The target is a Ser/Thr phosphatase family protein from Leptotrichia wadei.

Target sequence: MEDDGKMGLNIRKIKEDDYQKIFVLTDIHGRFDLFEKLIEKIDLKKEDLLLILGDSCDRGKFSFELYNWYEEMIQKGYNIIHLMGNHENMLFESINDENSRLNWLYNGGNVTVKSFLNIKQKKKTIDEYWKNNKFYEEKWLFNFIEKMPHIVESENHLFVHAGIDFSKNLEDQEIKYLLWTRDDWYKKIIQEKSYIMVIPHKKILALKIIV

Starting minibinder: MSEEERDEKLEEKVEEAKEKVAEAHEQGKNATVLVIQDEDGDSMSLRRKNPLTEEQLERIRRSGLDRVRIIRPDGDGEVVVEPDPDPDDPESLN

Folding the sequences together gives this model.
Amino acid sequence: MEDDGKMGLNIRKIKEDDYQKIFVLTDIHGRFDLFEKLIEKIDLKKEDLLLILGDSCDRGKFSFELYNWYEEMIQKGYNIIHLMGNHENMLFESINDENSRLNWLYNGGNVTVKSFLNIKQKKKTIDEYWKNNKFYEEKWLFNFIEKMPHIVESENHLFVHAGIDFSKNLEDQEIKYLLWTRDDWYKKIIQEKSYIMVIPHKKILALKIIV
Amino acid sequence: MSEEERDEKLEEKVEEAKEKVAEAHEQGKNATVLVIQDEDGDSMSLRRKNPLTEEQLERIRRSGLDRVRIIRPDGDGEVVVEPDPDPDDPESLN
């Protein structure tokens, strides 16, 4: 990972016809327990795409298990694309900045750190793990996050974590807006183009299937 | 873990933080240390060069972190951050 601390806008293009089905999920927030039940029901095939619109970490107890599952399935040849959510962005920014670390922690980052400790550090306290920056030695995680697109574009859809600024060209979008906006644009956009956006919220995983 | 055991573990970490702040002060450095304890009694310490802003303090108060102690140079007092308690009905909350 380049160590300049700032990402450029990442737009990834897909062709929907490359996949038999496209499953779209978002906001799992460490609930690998719920994710597992859902994934069993959909019976994901290698001809399908699983598209995650961000926010797999924080708050729920099983963030490690979820990211590990993505990596294992990708290694087995499954098609999984994970977009950047605001929580992954906070996690990534926490590498180099004490204010960013604080911001991530009060948004549930401590639970993500604890999930990695529970798997990796059998006899260390969370404080020892944290103070020695052992969490930040999980290079596979940070490499995975750094590669996440902010926008996935197909011929028929734009996929994004929070929203699009329609006053700007796609190439000129501000990453912070894409990840954090709370504008109600999606209510107006549904009439013109399909978007799948994150709504921060309770226990419900929103699943959409595109055939 | 009992509340008394949690309290004892938290005070141990707070004393540790006070020592670190004092050591930094002896070296001519400013330090603020946050000690965060979760409901299982697990503590994390975050050492900062800069003090917390009022906005940061308010966000911590609203964050749901269980117990937070903030140690400043010269004993400018501890900020005890009480989480917005989810009302404790052990049978259900949504």

All structures and binding effects described here come from computational prediction, and none has been measured.

Is a candidate with D38->E and R48->E worth synthesizing if the goal is tighter binding? No, it is predicted to bind far worse than the starting design, our initial template. In the template, the binder's strand residue D38 forms a salt bridge with target K114. Binder R48, on another strand, forms a salt bridge with target E98 and hydrogen-bonds to N99 and the backbone of E98. The candidate cannot be placed reliably on the target. A glutamate facing E98 would turn attraction into repulsion, but the longer acid at position 38 could also be responsible.

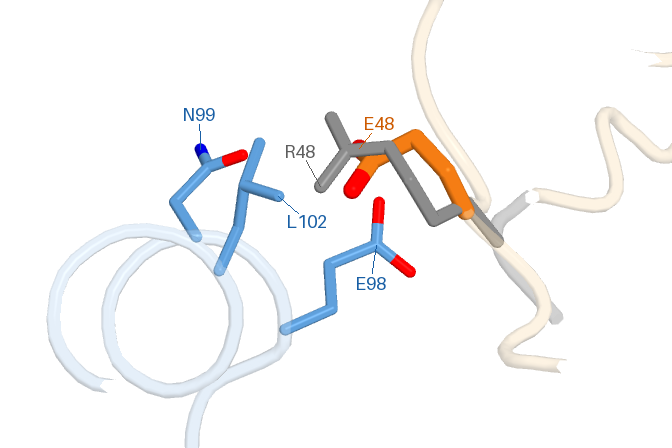
R48->E near target E98, N99 and L102, with the candidate laid onto the template's pose, the old side chain gray, the new one orange and target residues blue. Dashes in these pictures mark polar contacts in a single prediction; the text follows the consensus of the predictions, so the two can differ.

Should D40->Q be considered a downgrade from the template? No, the prediction is essentially a lateral move. This binder loop residue trades its salt bridge with target K114 for a hydrogen bond to the same lysine. The binder's D38 and D42 also pair with K114 in the template, so a neutral polar partner may be enough at position 40. The template keeps D40.

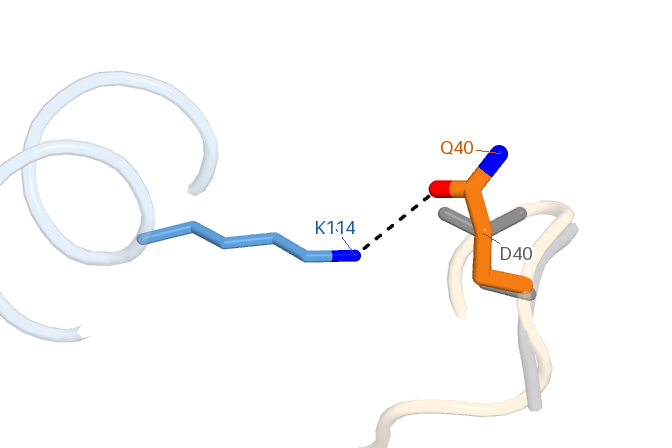
D40->Q beside target K114.

We need a binder at least as good as the template, so does R48->H with K49->Q clear that bar? No, its predicted binding falls short. The binder's H48 rests against target E98 and L102 and still hydrogen-bonds to N99, but it lacks arginine's salt bridge and hydrogen bond with E98. In the adjoining loop, Q49 keeps the backbone hydrogen bond that K49 makes to E98. Elsewhere, backbone hydrogen bonds from binder S45 to target W130 and from binder N50 to target E98 disappear. A short, rigid ring may fit position 48 poorly, though either change could contribute.

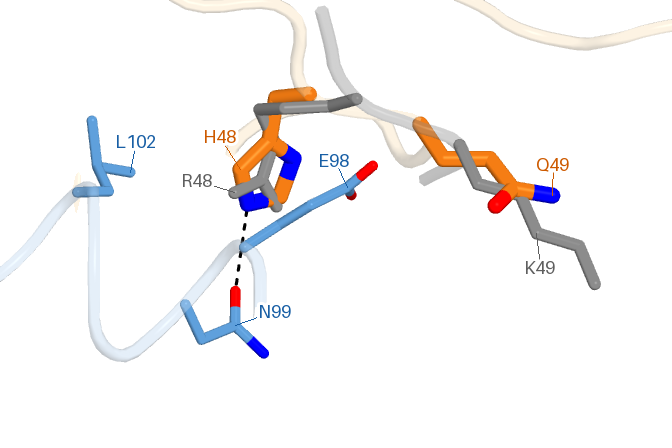
R48->H and K49->Q, with target E98, N99 and L102.

How does Q56->N with R59->K stack up against the template? The two are roughly level in predicted binding. Both changes lie in the binder's second helix. N56 loses glutamine's hydrogen bond to target N99 but still touches L102, while K59 loses arginine's hydrogen bond to target Y106 but still lies against that residue. This suggests that the two hydrogen bonds are dispensable as long as the packing survives. Neither change is kept.

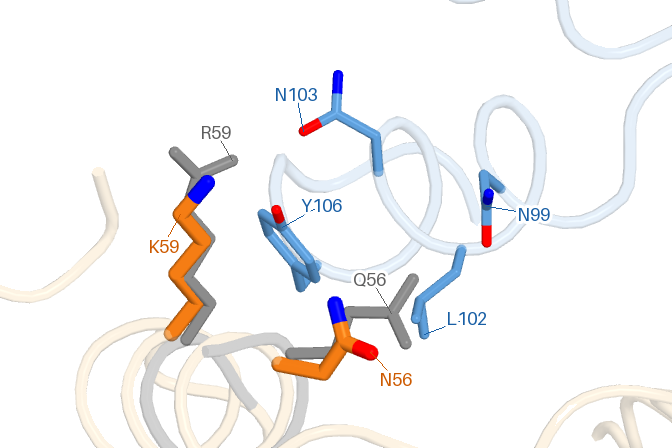
Q56->N and R59->K, with target N99, L102, N103 and Y106.

Would R48->M make a stronger or a weaker candidate? Stronger, according to the prediction. Methionine gives up arginine's salt bridge and hydrogen bonds, and instead nestles against target E98, N99 and L102. Binder N50 also loses its hydrogen bonds to E98, while binder I60 gains contact with target Y106.

An exposed salt bridge often earns little, because both charges must give up favorable contacts with water. A flexible, nonpolar side chain that covers L102 and the carbon portions of its neighbors plausibly earns more, and neither glutamate nor histidine offers that combination. This candidate becomes the template.

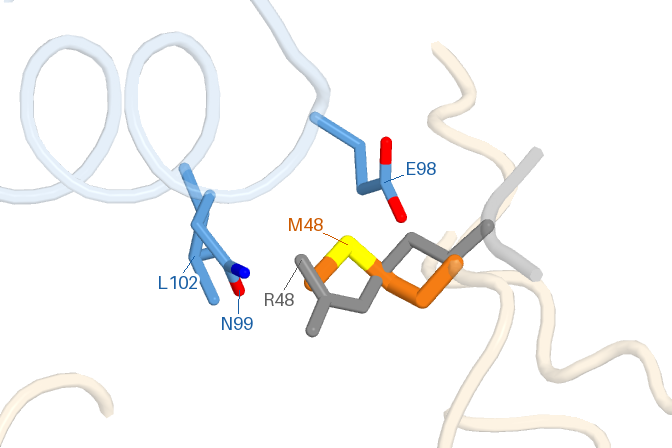
R48->M among target E98, N99 and L102.

Does the binder hold the target better with L52->K and S92->T? No, it is predicted to bind far worse. Both are binder loop residues at the fringe of the interface: L52 only grazes target L102, and S92 grazes target R182. In the candidate, K52 lies against target N99 and T92 has no consistent partner. The binder shifts on the target, and its M48 loses contact with N99. Leucine may help hold this region in shape, but such faint original contacts do not explain so large a drop, and the two changes cannot be separated.

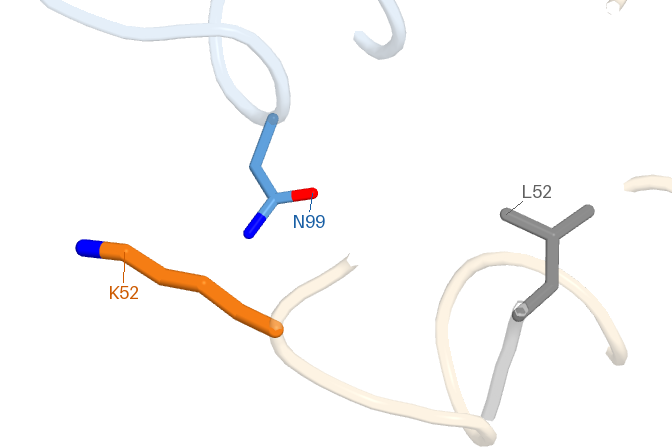
L52->K near target N99, with the old binder laid onto the new pose.

Is D38->A worth making in pursuit of tighter binding? No, the model expects it to bind worse. Alanine removes the salt bridge between this binder strand position and target K114, and finds no lasting contact in its place. Since this change comes alone, it is good evidence that D38 contributes, even with two other aspartates nearby.

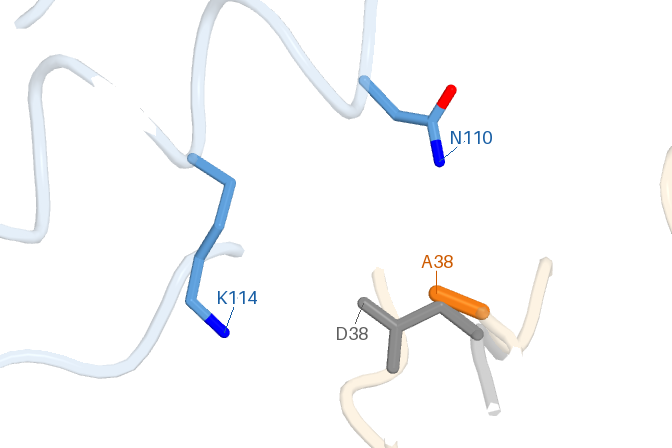
D38->A, with target N110 and K114.

Is the candidate with L46->K and R59->Y a downgrade? Yes, and a large one in predicted binding. In the template, the binder's strand residue L46 is tucked against target E98, R101 and L102, and its helix residue R59 lies against target Y106. No trustworthy bound arrangement emerges for the candidate. Lysine would bring a positive charge into a partly nonpolar site next to R101, and tyrosine would replace a flexible chain with a bulky ring. Either could be the problem.

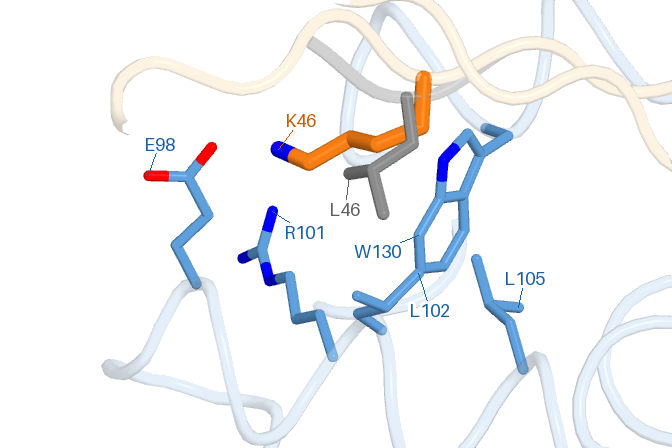
L46->K, with target E98, R101, L102, L105 and W130.

Does D40->S with L52->A at least match the template? No, it is predicted to fall far short. The changes remove the binder's D40 salt bridge with target K114 and trim the leucine that brushes target L102, and the model no longer settles on a convincing complex. Serine may be too short to reach K114 as glutamine does. Alternatively, the loop may depend on L52, which is now replaced in two poorly faring candidates, though never by itself.

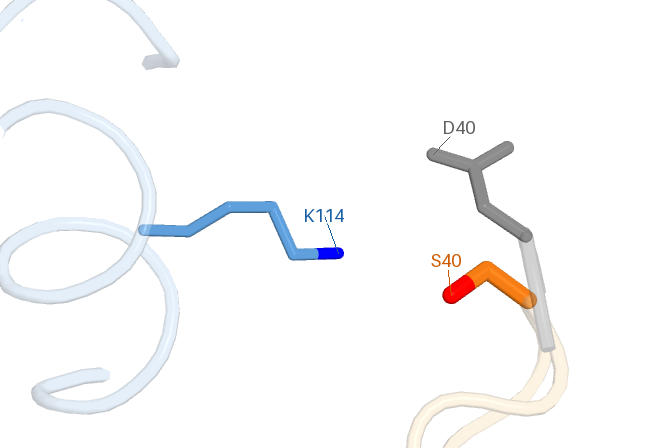
D40->S beside target K114.

Where does S45->Q stand relative to the template? Far behind it in predicted binding. In the template, this binder strand serine hydrogen-bonds through its side chain to target D127 and K131, and through its backbone to D127. Glutamine keeps only the backbone bond. The binder shifts, and its neighboring M44 leaves target N110 and I126 and comes against D127. The likely lesson is that this spot needs a short polar group, with a longer one pushing the strand out of position.

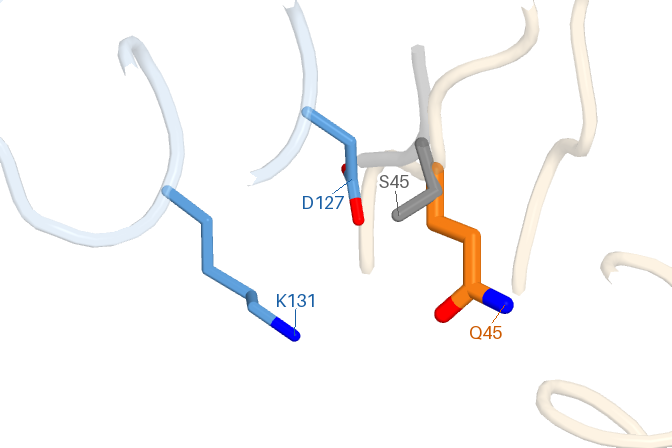
S45->Q, with target D127 and K131.

Would D38->E with M44->R strengthen or weaken the binder? The prediction has it much weaker. The binder's D38 pairs with target K114 in the template, and its strand residue M44 sits among target L105, N110, I126 and W130. With both replaced, the binding geometry becomes too uncertain to read contacts from. Putting a charged arginine in that mostly hydrophobic site is probably costly. However, D38->E also appears in the first candidate, which fares similarly, so M44->R cannot take all the blame.

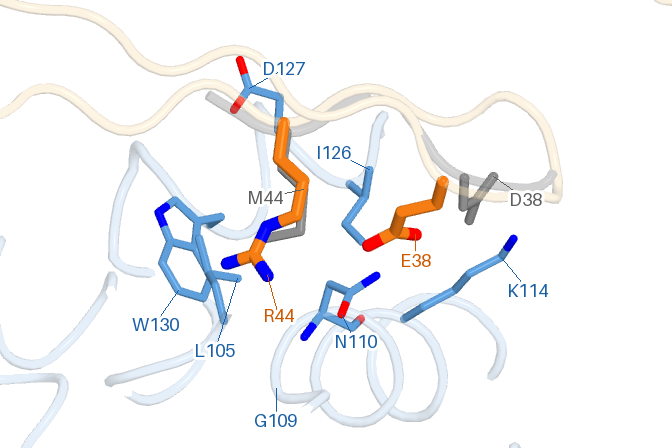
M44->R and D38->E, with the candidate laid onto the template's pose near target L105, N110, K114, I126 and W130.

Does the binder bind better with S43->V and E82->V? Yes, it is predicted to. Binder position 43 only skims target I126 and D127, whether it holds serine or valine, and position 82 makes no consistent contact in either form. The contacts therefore do not explain the gain. Both positions lie in strands, where valine's branched side chain is generally favorable, so the pair may steady the binder's own sheet. Neither can be credited alone, and both pass into the new template.

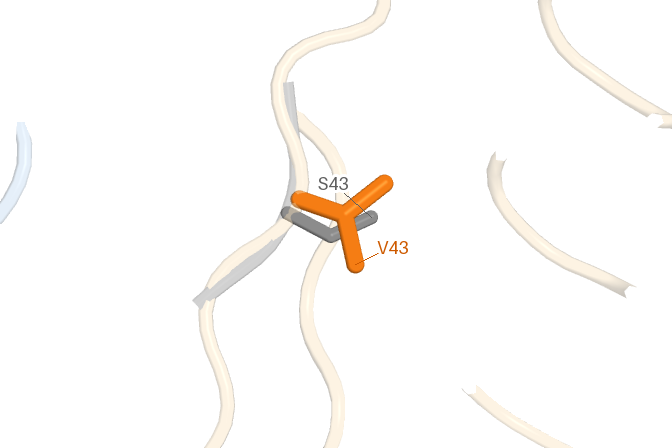
S43->V, with no target residue close enough to be drawn.

Is I60->L worth synthesizing for a tighter grip? Probably not, as predicted binding looks unchanged. In the current template, I60 in the binder's second helix makes only glancing contact with target Y106. Leucine lies more fully against it, and the backbone of binder Q56 gains a hydrogen bond to the same tyrosine. These added contacts bring no evident benefit, perhaps because the helix already covers Y106 adequately. I60 stays.

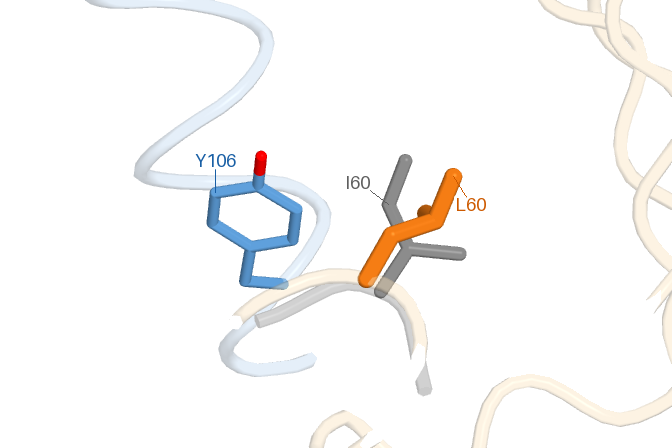
I60->L beside target Y106.

Should we count K49->R as a step down? No, it is predicted to be a sideways move. The binder's loop lysine rests against target E98, whereas arginine forms a salt bridge and a backbone hydrogen bond with it. As at position 48, pairing a charge with E98 seems to be worth little. The template keeps K49.

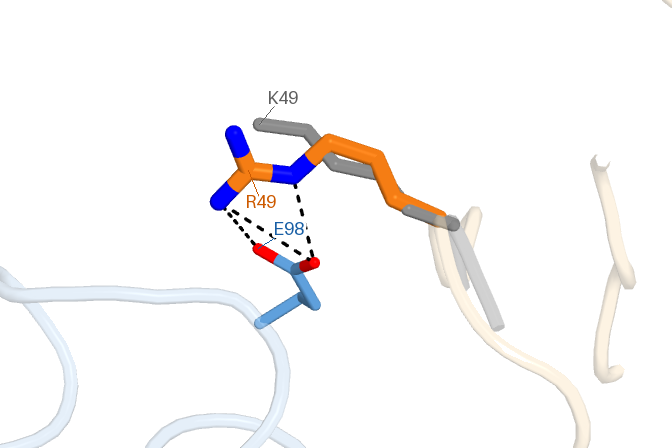
K49->R beside target E98.

Does R59->I meet the standard set by the template? No, it is predicted to miss by a wide margin. Isoleucine in the binder's second helix still touches target Y106, as arginine does. The losses appear on the strand, where binder L46 parts from target L105 and binder M48 parts from N99 and L102, while binder D38 gains a hydrogen bond to target N110. A shorter, branched side chain may alter how the helix sits and so loosen the neighboring packing. A preference for a long, flexible, positively charged residue would also fit the tolerated lysine and the poor showing of the tyrosine candidate, although each of those comes with a second change.

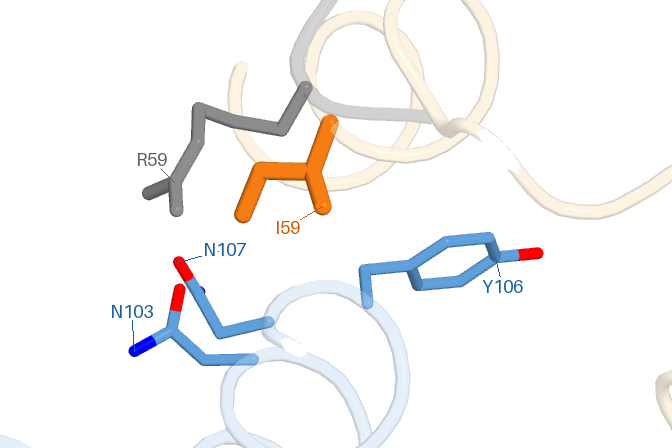
R59->I, with target N103, Y106 and N107.

The best design overall carries R48->M, S43->V and E82->V. It is predicted to bind better than the starting design, and its interface is modelled with confidence.

Final sequence: MSEEERDEKLEEKVEEAKEKVAEAHEQGKNATVLVIQDEDGDVMSLRMKNPLTEEQLERIRRSGLDRVRIIRPDGDGEVVVVPDPDPDDPESLN

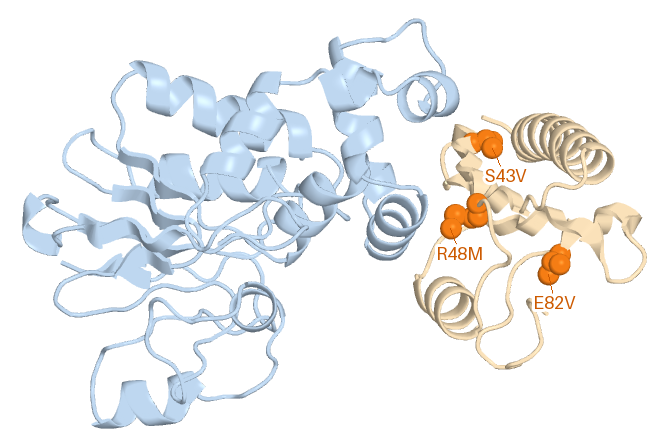
The final complex, with the target pale blue, the binder pale orange and the side chains that differ from the start as orange spheres.

For this target, the predictions favor a binder strand that lays nonpolar side chains along the target's helices. Binder M44 fills the site formed by L105, N110, I126 and W130, while L46 and M48 cover the patch around L102. The clearest single gain comes from methionine at position 48, and candidates that introduce a new charge at 44, 46 or 48 all fare badly, though always alongside another change. Valines at binder positions 43 and 82 help as a pair, possibly by supporting the fold.

Around that core, the predictions favor a small serine at binder position 45 to meet target D127 and K131, and acidic residues facing target K114. Aspartate is preferred at 38, while 40 also accepts glutamine. Against target Y106, binder position 59 does best with arginine or lysine, and position 60 takes isoleucine or leucine. They argue against lengthening S45, trimming D38 or putting isoleucine at 59, and they suggest caution in replacing L52. Adding a salt bridge to target E98 brings no predicted gain.